Nanobody replacements at the interface with LSm6

The nanobody covers a patch of strands and neighbouring loops on U6 snRNA-associated Sm-like protein LSm6 from Allomyces macrogynus. This surface mixes aromatic, aliphatic and charged side chains with exposed backbone. The structures and the effects on binding described here are all predictions, and none has been measured.

Target sequence: MSSTSAISAPAAPATAPRKSPAEFVTTTIGSHVVVKLHSGIEYHGRLTCLDGYMNIVLEDTHEVADGRVTNKYGDAFVRGNNVLYIAKSSP

Starting nanobody: QVQLVESGGGSVQAGGSLRLSCVASGDISSIYIMGWFRQAPGKEREGVAALITGNGRTYYADSVKGRFTVSLDNAKNTVYLQMNSLKPEDTALYYCAASSGIVLKILGPPGYDYWGQGTQVTVSA

Co-folded model of the target and the binder:
């Protein structure tokens, strides 16, 4: 697989261009995501806010720890400075 | 350390309006969300409205949507709750709350680290 470190304007078409951080936010708002914290705890919900301070808001959110749902939230606030990653998840 | 002081409570007839104020002081740079909660006698404390301090987004309980508005004046470190079209069911002790926490349910009391003393709102039929 081609490395993303070779990204340039004439980059080979075999690798999809990575979205900029702003494009990721724009195309991900409204989608179901997993927010994984450095602690290993995950929050699963629909992303409704991701701002420049890495404030994250999810709706219909549940918490997963050690592979089990441990809590259910409605609208949940997550501070991004403890986030390992945010990834779209399959509906 | 953050201190929160509420004011503006009182008695009003149904259909009336009140504006609550909450002045924040201390280490307020660590606060990422502020909210209003209420507790009627014999009931659990419940979230009414909340505001994310960095971007101004607001959240409301279904029972108050369209009637209550939360806002923030950054210059005064003051959050407001404008309560319009008040109903007897809105009678409660209203608390201002703030969080420096990592994760919280936006209208849930767990996760809010700082609380005011409360201000009474009484709505007569």
């Amino acid at each position: 697989m081609s490395s993303t470190s070779a990204i340039s304007a004439p980059a080979a078409p075999a690798t999809a261009p990575r979205k900029s951080p702003a494009e990721f936010v724009t195309t991900t708002i409204g989608s179901h995501v997993v927010v994984k914290l450095h602690s290993g705890i995950e929050y699963h919900g629909r992303l409704t806010c991701l701002d420049g301070y890495m404030n994250i808001v999810l709706e219909d959110t549940h918490e997963v720890a050690d592979g089990r749902v441990t809590n259910k939230y409605g609208d949940a606030f997550v501070r991004g400075n403890n986030v390992l990653y945010i990834a779209k998840s399959s509906p | 350390q953050v201190q929160l002081v509420e004011s503006g409570g009182g008695s009003v007839q149904a259909g009336g309006s009140l504006r609550l104020s909450c002045v924040a002081s201390g280490d307020i740079s660590s606060i990422y969300i502020m909210g209003w909660f209420r507790q009627a006698p014999g009931k659990e404390r419940e979230g009414v409205a909340a505001l994310i301090t960095g971007n101004g987004r607001t959240y409301y309980a279904d029972s108050v949507k369209g009637r209550f508005t939360v806002s923030l004046d950054n210059a005064k470190n003051t959050v407001y709750l404008q309560m319009n079209s008040l109903k007897p069911e809105d009678t409660a002790l209203y608390y201002c709350a703030a969080s420096s926490g990592i994760v919280l349910k936006i209208l849930g009391p767990p996760g809010y680290d700082y609380w005011g003393q409360g201000t009474q709102v009484t709505v007569s039929a």

Numbering runs sequentially along each chain and follows no antibody scheme. Replacements are always in the nanobody, and each mutant is made from and compared with the parent, the best design up to that point.

The first mutant combines Ile33 to Pro in CDR1 with Ile102 to Gly in CDR3. Ile33 only grazes the target's Phe77, while Ile102 rests on target Asn82 and shares a backbone hydrogen bond with target Arg79. The modelled interaction gets stronger, and this mutant becomes the parent. Pro33 sits against Phe77, and Gly102 keeps the backbone bond but gives up Asn82. A few contacts elsewhere also go, including a hydrogen bond from the nanobody's Asn55 to target Asp51. A closer fit on Phe77 or a more pliable CDR3 could explain the gain.

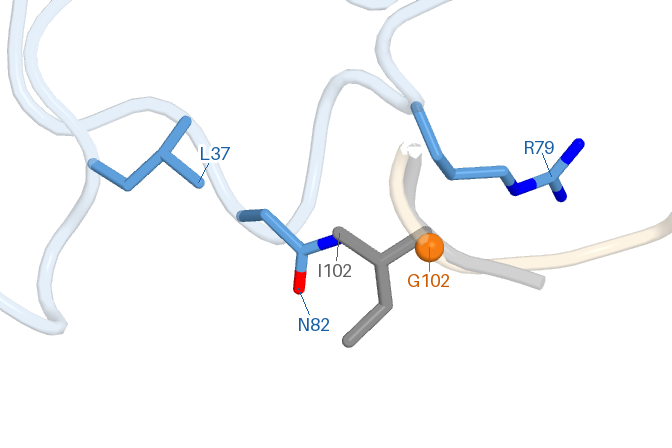
Ile102 to Gly near target Leu37, Arg79 and Asn82, with the old side chain in gray, the new residue in orange and the target's residues in blue. Throughout, dashed lines are the polar contacts of just the one model drawn; a bond that most other predictions lack is treated as absent in the text.

Ile106 to Trp alters a CDR3 residue that lies against target Asp75, Ala76 and Phe77 and pairs its backbone with Asp75. Predicted affinity is far lower, and the complex has no reliable placement. The indole ring is probably too bulky for a spot where the two backbones must come close.

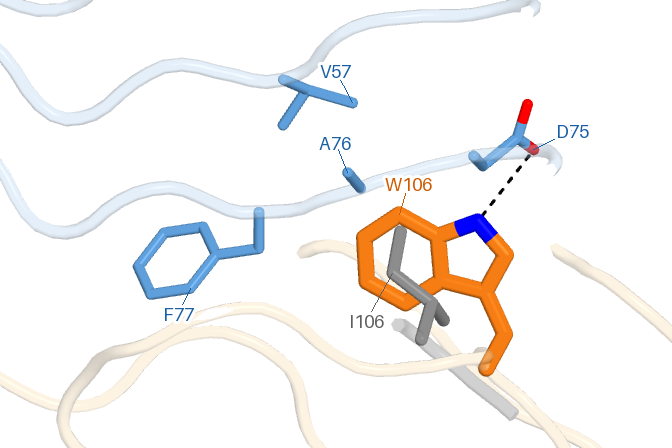
Ile106 to Trp with target Val57, Asp75, Ala76 and Phe77.

The next mutant carries Tyr32 to Val, Ser100 to Val and Leu104 to Arg. In the parent, Tyr32 of CDR1 hydrogen-bonds to target Asp51 and contacts target Asn55 and Phe77. In CDR3, Ser100 brushes target Arg79, and Leu104 meets Phe77 with both backbone and side chain. The modelled interaction gets much weaker, leaving the binding geometry uncertain. Phe77 loses an aromatic neighbour and gains a charged one, either of which could be costly.

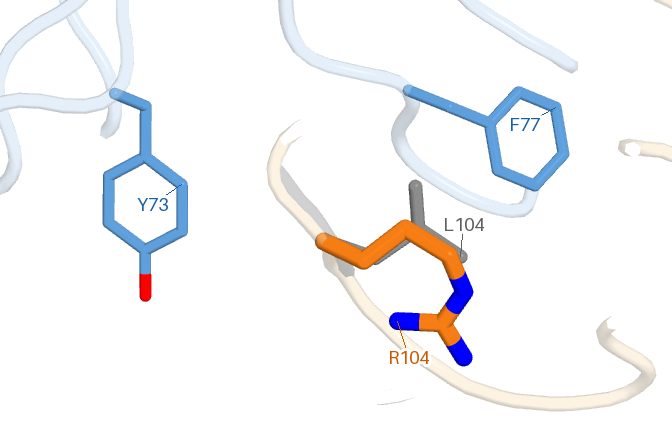
Leu104 to Arg beside target Tyr73 and Phe77.

Ser30 to Arg and Pro33 to Asp in CDR1 come with Val103 to Ser in CDR3. Ser30 bonds through its backbone to target Arg79, Pro33 touches target Phe77, and Val103 nestles among target Tyr43, Tyr73 and Val78. Predicted affinity falls steeply, and no dependable pose emerges. Polar groups at two nonpolar contacts are a plausible cause, though an arginine close to Arg79 may also matter.

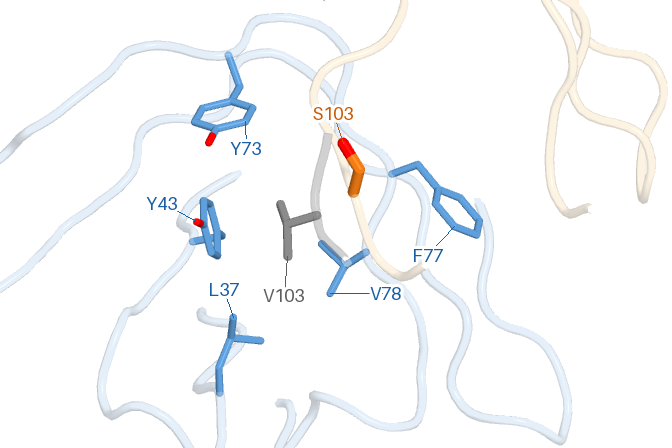
Val103 to Ser, laid onto the parent's pose, with target Leu37, Tyr43, Tyr73, Phe77 and Val78.

Pro33 to Ile restores the starting residue beside target Phe77, and Lys105 to Gly removes a CDR3 side chain that lies along target Tyr73. The modelled interaction gets weaker. Ile33 still contacts Phe77, Gly105 gains a backbone bond with target Asp75, and CDR1 and CDR2 add some contacts. However, Gly102 loses its bond to target Arg79, and Val103 leaves target Tyr43 and Val78. CDR3 appears to shift out of its seat, though either replacement could be responsible.

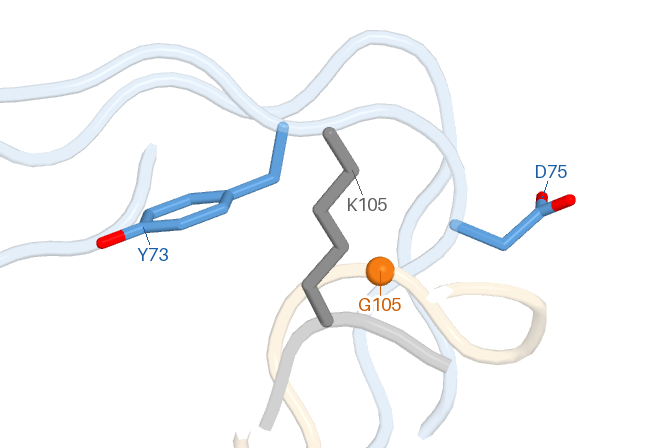
Lys105 to Gly next to target Tyr73 and Asp75.

Another mutant joins Pro33 to Leu, Tyr59 to Asn in CDR2, and Lys105 to His. The old residues contact the target's Phe77, Asp75 and Tyr73, respectively. Predicted affinity is much lower, with no trustworthy arrangement of the chains. Shortening residues 59 and 105 may remove surface that rests on the target, but their effects cannot be separated from that of Leu33.

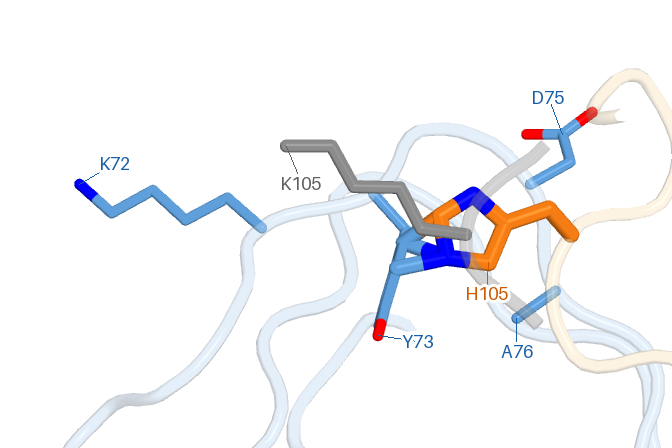
Lys105 to His with target Lys72, Tyr73, Asp75 and Ala76.

Asn55 to Gln lengthens a CDR2 side chain that only just reaches target Cys49. Predicted affinity is higher, and the mutant takes over as parent. Gln55 settles against Cys49 and hydrogen-bonds to target Asp51, while the backbones of Ser99 and Gly101 in CDR3 gain bonds to target Arg79. The extra methylene probably brings the amide within comfortable reach of the carboxylate.

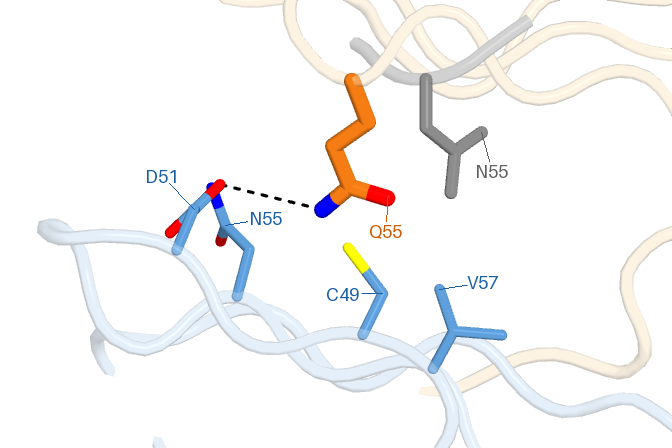
Asn55 to Gln with the target's Cys49, Asp51, Asn55 and Val57.

Val103 to Met puts a longer, unbranched side chain in the place of one that contacts target Tyr43, Tyr73 and Val78. This time the modelled interaction gets weaker. Methionine keeps both tyrosines but loses Val78, and an added contact between Gln55 and target Asp51 does not compensate. The hollow seems to suit valine's compact shape, so being hydrophobic is probably not enough.

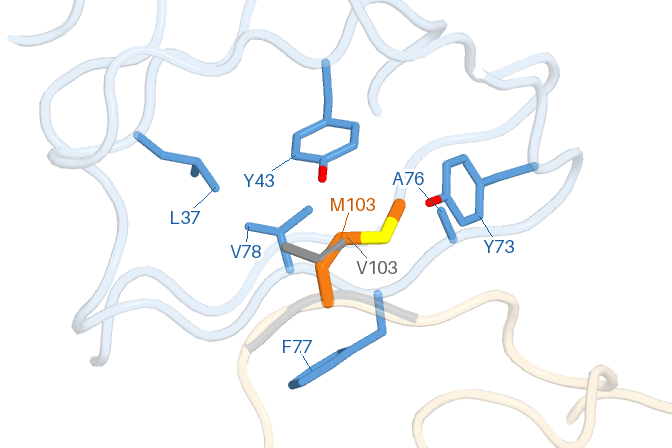
Val103 to Met among target Leu37, Tyr43, Tyr73, Ala76, Phe77 and Val78.

Ser99 to Ala, Gly102 to Leu and Ile106 to Val all fall in CDR3. Ser99 and Gly102 bond through their backbones to target Arg79, and Ile106 covers target Asp75 to Phe77. Predicted affinity drops sharply, and the nanobody finds no convincing position. The earlier contacts do not identify a cause: the starting design accommodates isoleucine at 102, and the other replacements are small.

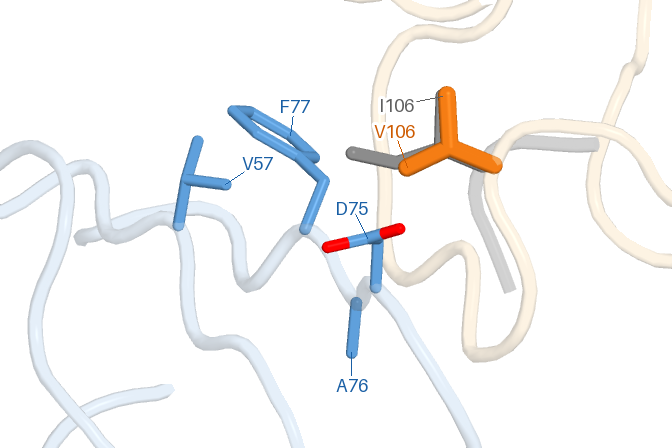
Ile106 to Val against target Val57, Asp75, Ala76 and Phe77.

Arg57 to Lys in CDR2 is paired with Leu104 to Asn and Ile106 to Phe. Arg57 leans on target Cys49, while Leu104 and Ile106 both touch target Phe77 and hold the loop's backbone to the target's. The result is a far weaker modelled interaction with no well-defined pose. An aromatic ring at 106 may crowd the site as tryptophan seems to, and asparagine offers Phe77 less nonpolar surface.

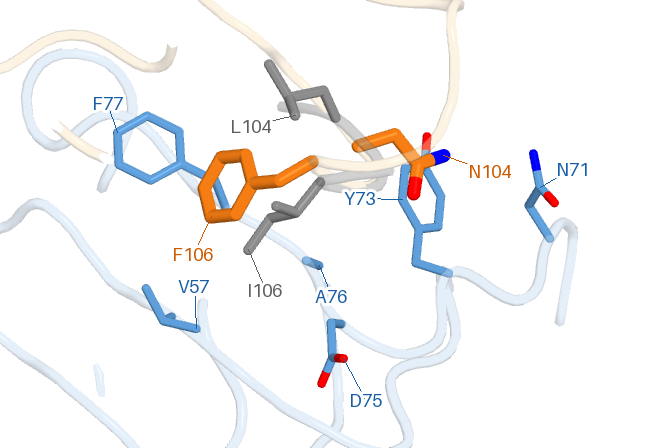
Ile106 to Phe and Leu104 to Asn, laid onto the parent's pose, with target Val57, Asn71, Tyr73, Asp75, Ala76 and Phe77.

Leu104 to Ile moves the branch point of a residue that lies on target Phe77 and bonds to its backbone. Predicted affinity is essentially unchanged, so the parent stays. Isoleucine makes the same contacts, suggesting that either aliphatic shape fits here.

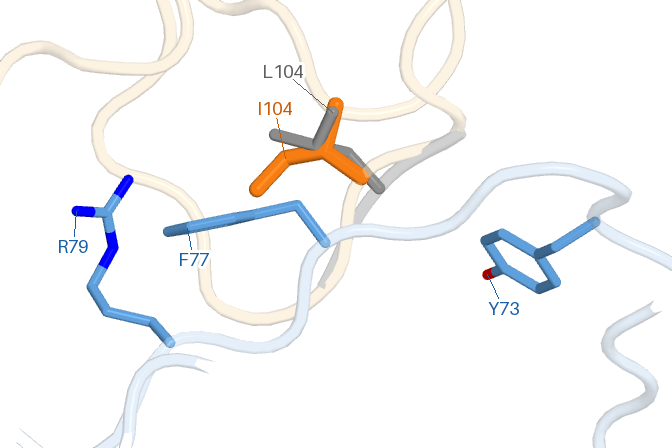
Leu104 to Ile with target Tyr73, Phe77 and Arg79.

Ile52 to Leu in CDR2 accompanies Val103 to Glu and Leu104 to Glu. Ile52 and Leu104 both contact target Phe77, and Val103 fills the space by target Tyr43, Tyr73 and Val78. The modelled interaction gets far weaker, and the pose cannot be trusted. Burying adjacent carboxylates on a largely nonpolar patch is the likeliest problem, although Leu52 is not tested alone.

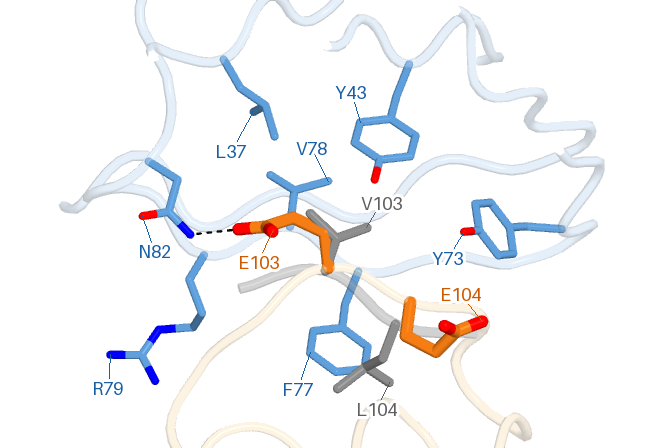
Val103 to Glu and Leu104 to Glu with target Leu37, Tyr43, Tyr73, Phe77, Val78, Arg79 and Asn82.

Arg57 to Ile, Val103 to Leu and Leu104 to Lys change the residues facing target Cys49, the hollow by target Tyr43, and target Phe77, respectively. Predicted affinity is far lower. Ile57 stays on Cys49, but Leu103 takes over the backbone bond with Phe77, and Lys104 moves to target Tyr73 and forms a salt bridge with target Glu63. Residues 99, 101 and 102 lose their bonds to target Arg79. CDR3 seems to slip by one residue along the strand, at a cost the salt bridge does not repay.

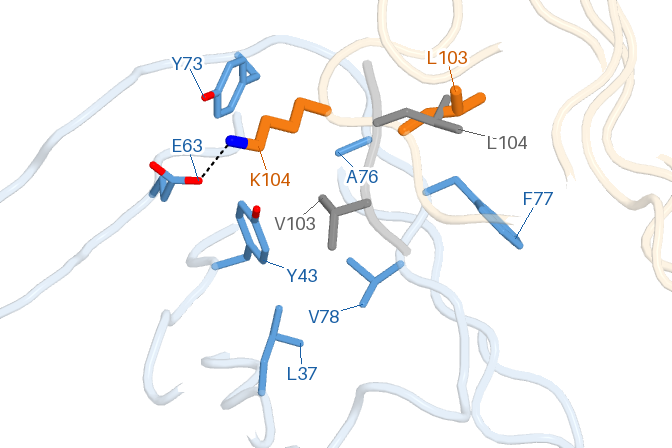
Leu104 to Lys and Val103 to Leu with target Leu37, Tyr43, Glu63, Tyr73, Ala76, Phe77 and Val78.

Gly54 to Arg in CDR2 is combined with Gly101 to Lys and Leu104 to Ile. Gly54 has no lasting contact with the target, Gly101 bonds through its backbone to target Arg79, and Leu104 lies on target Phe77. The modelled interaction gets stronger, making this the new parent. Arg54 now rests on target Tyr53, while Lys101 and Ile104 preserve the old contacts. Because Ile104 is neutral alone, the gain probably involves Arg54 or Lys101. Arginine's flat, charged end suits an aromatic ring, but its share is not isolated.

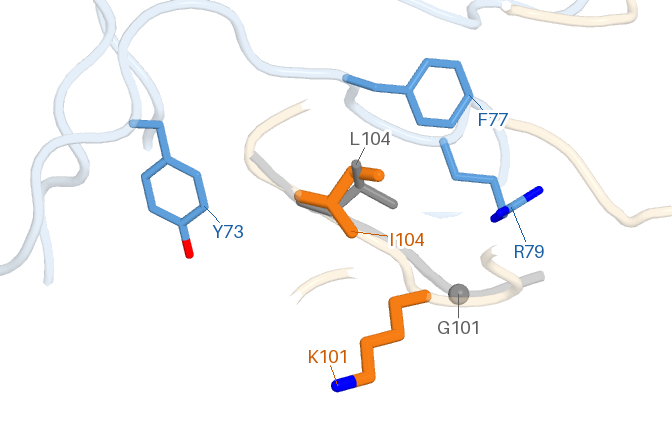
Leu104 to Ile and Gly101 to Lys near target Tyr73, Phe77 and Arg79.

Pro33 to Leu returns, now with Ser100 to Pro. Pro33 sits on target Phe77, and Ser100 makes only glancing contact with target Arg79. Predicted affinity is much lower, and no clear pose is found. Proline may distort the stretch of backbone that holds Arg79, but Leu33 is also suspect, since both mutants containing it fare badly.

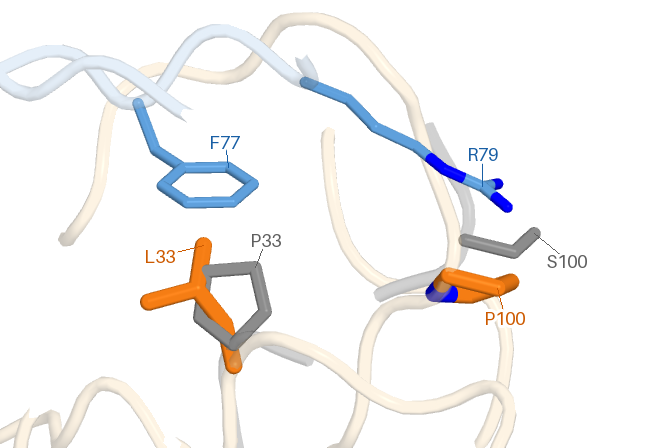
Pro33 to Leu and Ser100 to Pro with target Phe77 and Arg79.

Ser99 to Thr adds a methyl group to a residue whose backbone bonds to target Arg79. The modelled interaction stays about the same, and the parent is kept. The bond persists, as expected for a contact that does not use the side chain.

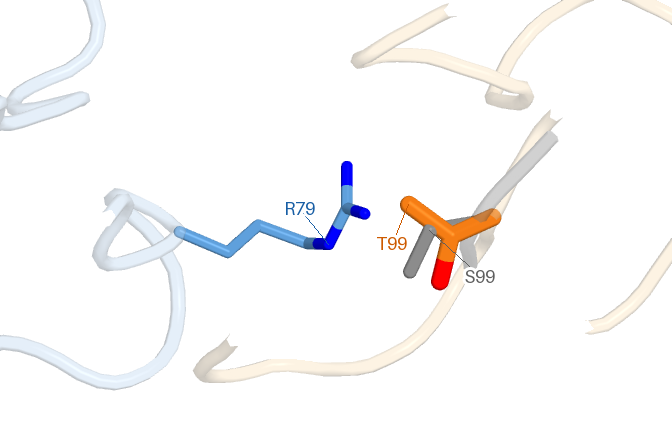
Ser99 to Thr beside target Arg79.

Gly102 to Gln, Val103 to Met and Ile106 to Trp enlarge the CDR3 residues that meet target Arg79, the hollow by target Tyr43, and target Asp75 to Phe77. A large fall in predicted affinity follows, with no credible placement. Met103 and Trp106 are each unfavourable alone in earlier parents, so the result says little about Gln102.

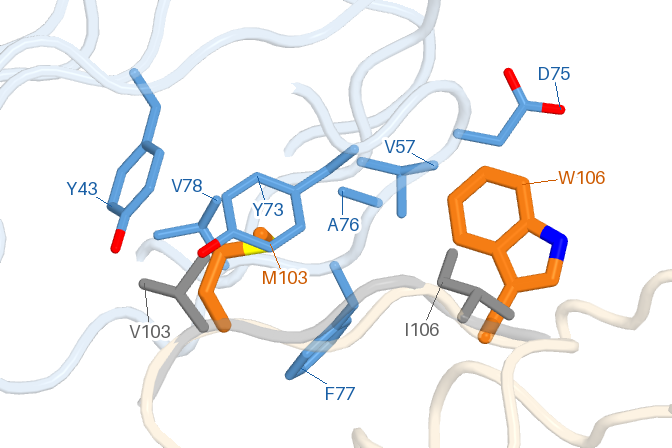
Val103 to Met and Ile106 to Trp with target Tyr43, Val57, Tyr73, Asp75, Ala76, Phe77 and Val78.

Arg54 to Tyr and Ser99 to Trp put aromatic rings in place of a residue resting on target Tyr53 and one bonded to target Arg79. The modelled interaction gets much weaker. Tyr54 contacts the target's Asn55 and Phe77 instead, and Trp99 lies against Arg79 without the backbone bond. Lys101 and Gly102 lose their bonds to Arg79 too, and Tyr59 leaves target Val57. One or both rings probably push the loops out of position.

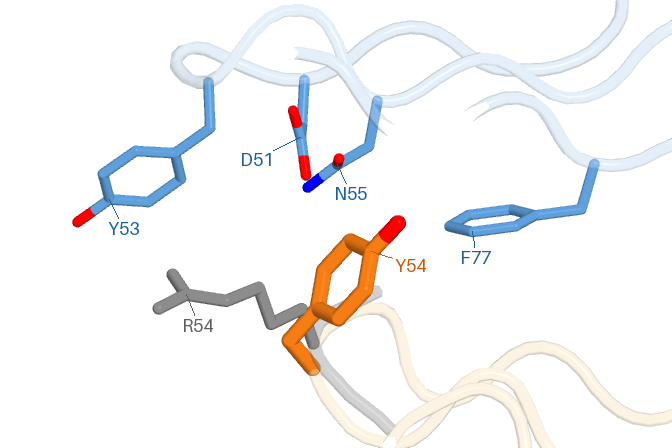
Arg54 to Tyr with the target's Asp51, Tyr53, Asn55 and Phe77.

The best design overall carries Ile33 to Pro, Gly54 to Arg, Asn55 to Gln, Gly101 to Lys, Ile102 to Gly and Leu104 to Ile. Its predicted affinity is far higher than that of the start, and its interface is modelled with confidence.

Final nanobody: QVQLVESGGGSVQAGGSLRLSCVASGDISSIYPMGWFRQAPGKEREGVAALITRQGRTYYADSVKGRFTVSLDNAKNTVYLQMNSLKPEDTALYYCAASSKGVIKILGPPGYDYWGQGTQVTVSA

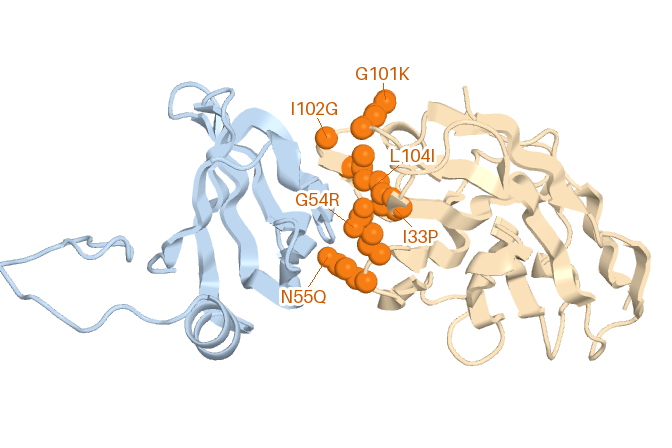
The whole final complex, with the target in pale blue, the nanobody in pale orange and side chains that differ from the start as orange spheres.

The predictions favor a CDR3 that runs along the target's Asp75 to Arg79, pairing backbones through Gly102, Ile104 and Ile106. Its side chains are best kept compact and nonpolar where they meet the strand: valine at 103 for target Tyr43, Tyr73 and Val78, leucine or isoleucine at 104, and isoleucine at 106. Lys105 lies along Tyr73. Tyr32, Pro33 and Ile52 complete the cover over target Phe77, while backbone groups of CDR1 and CDR3 hold Arg79, with serine and threonine about equal at 99. In CDR2, the predictions favor glutamine at 55 to reach target Cys49 and Asp51 and, less certainly, arginine at 54 against target Tyr53.

The clearest replacements to avoid are tryptophan at 106 and methionine at 103. Polar or charged residues at 103 and 104, leucine at 33, proline at 100 and aromatic rings at 54 or 99 also look unfavourable, though that evidence comes only from combined replacements. New contacts are not expected to help if they come at the expense of the CDR3 backbone bonds to Arg79.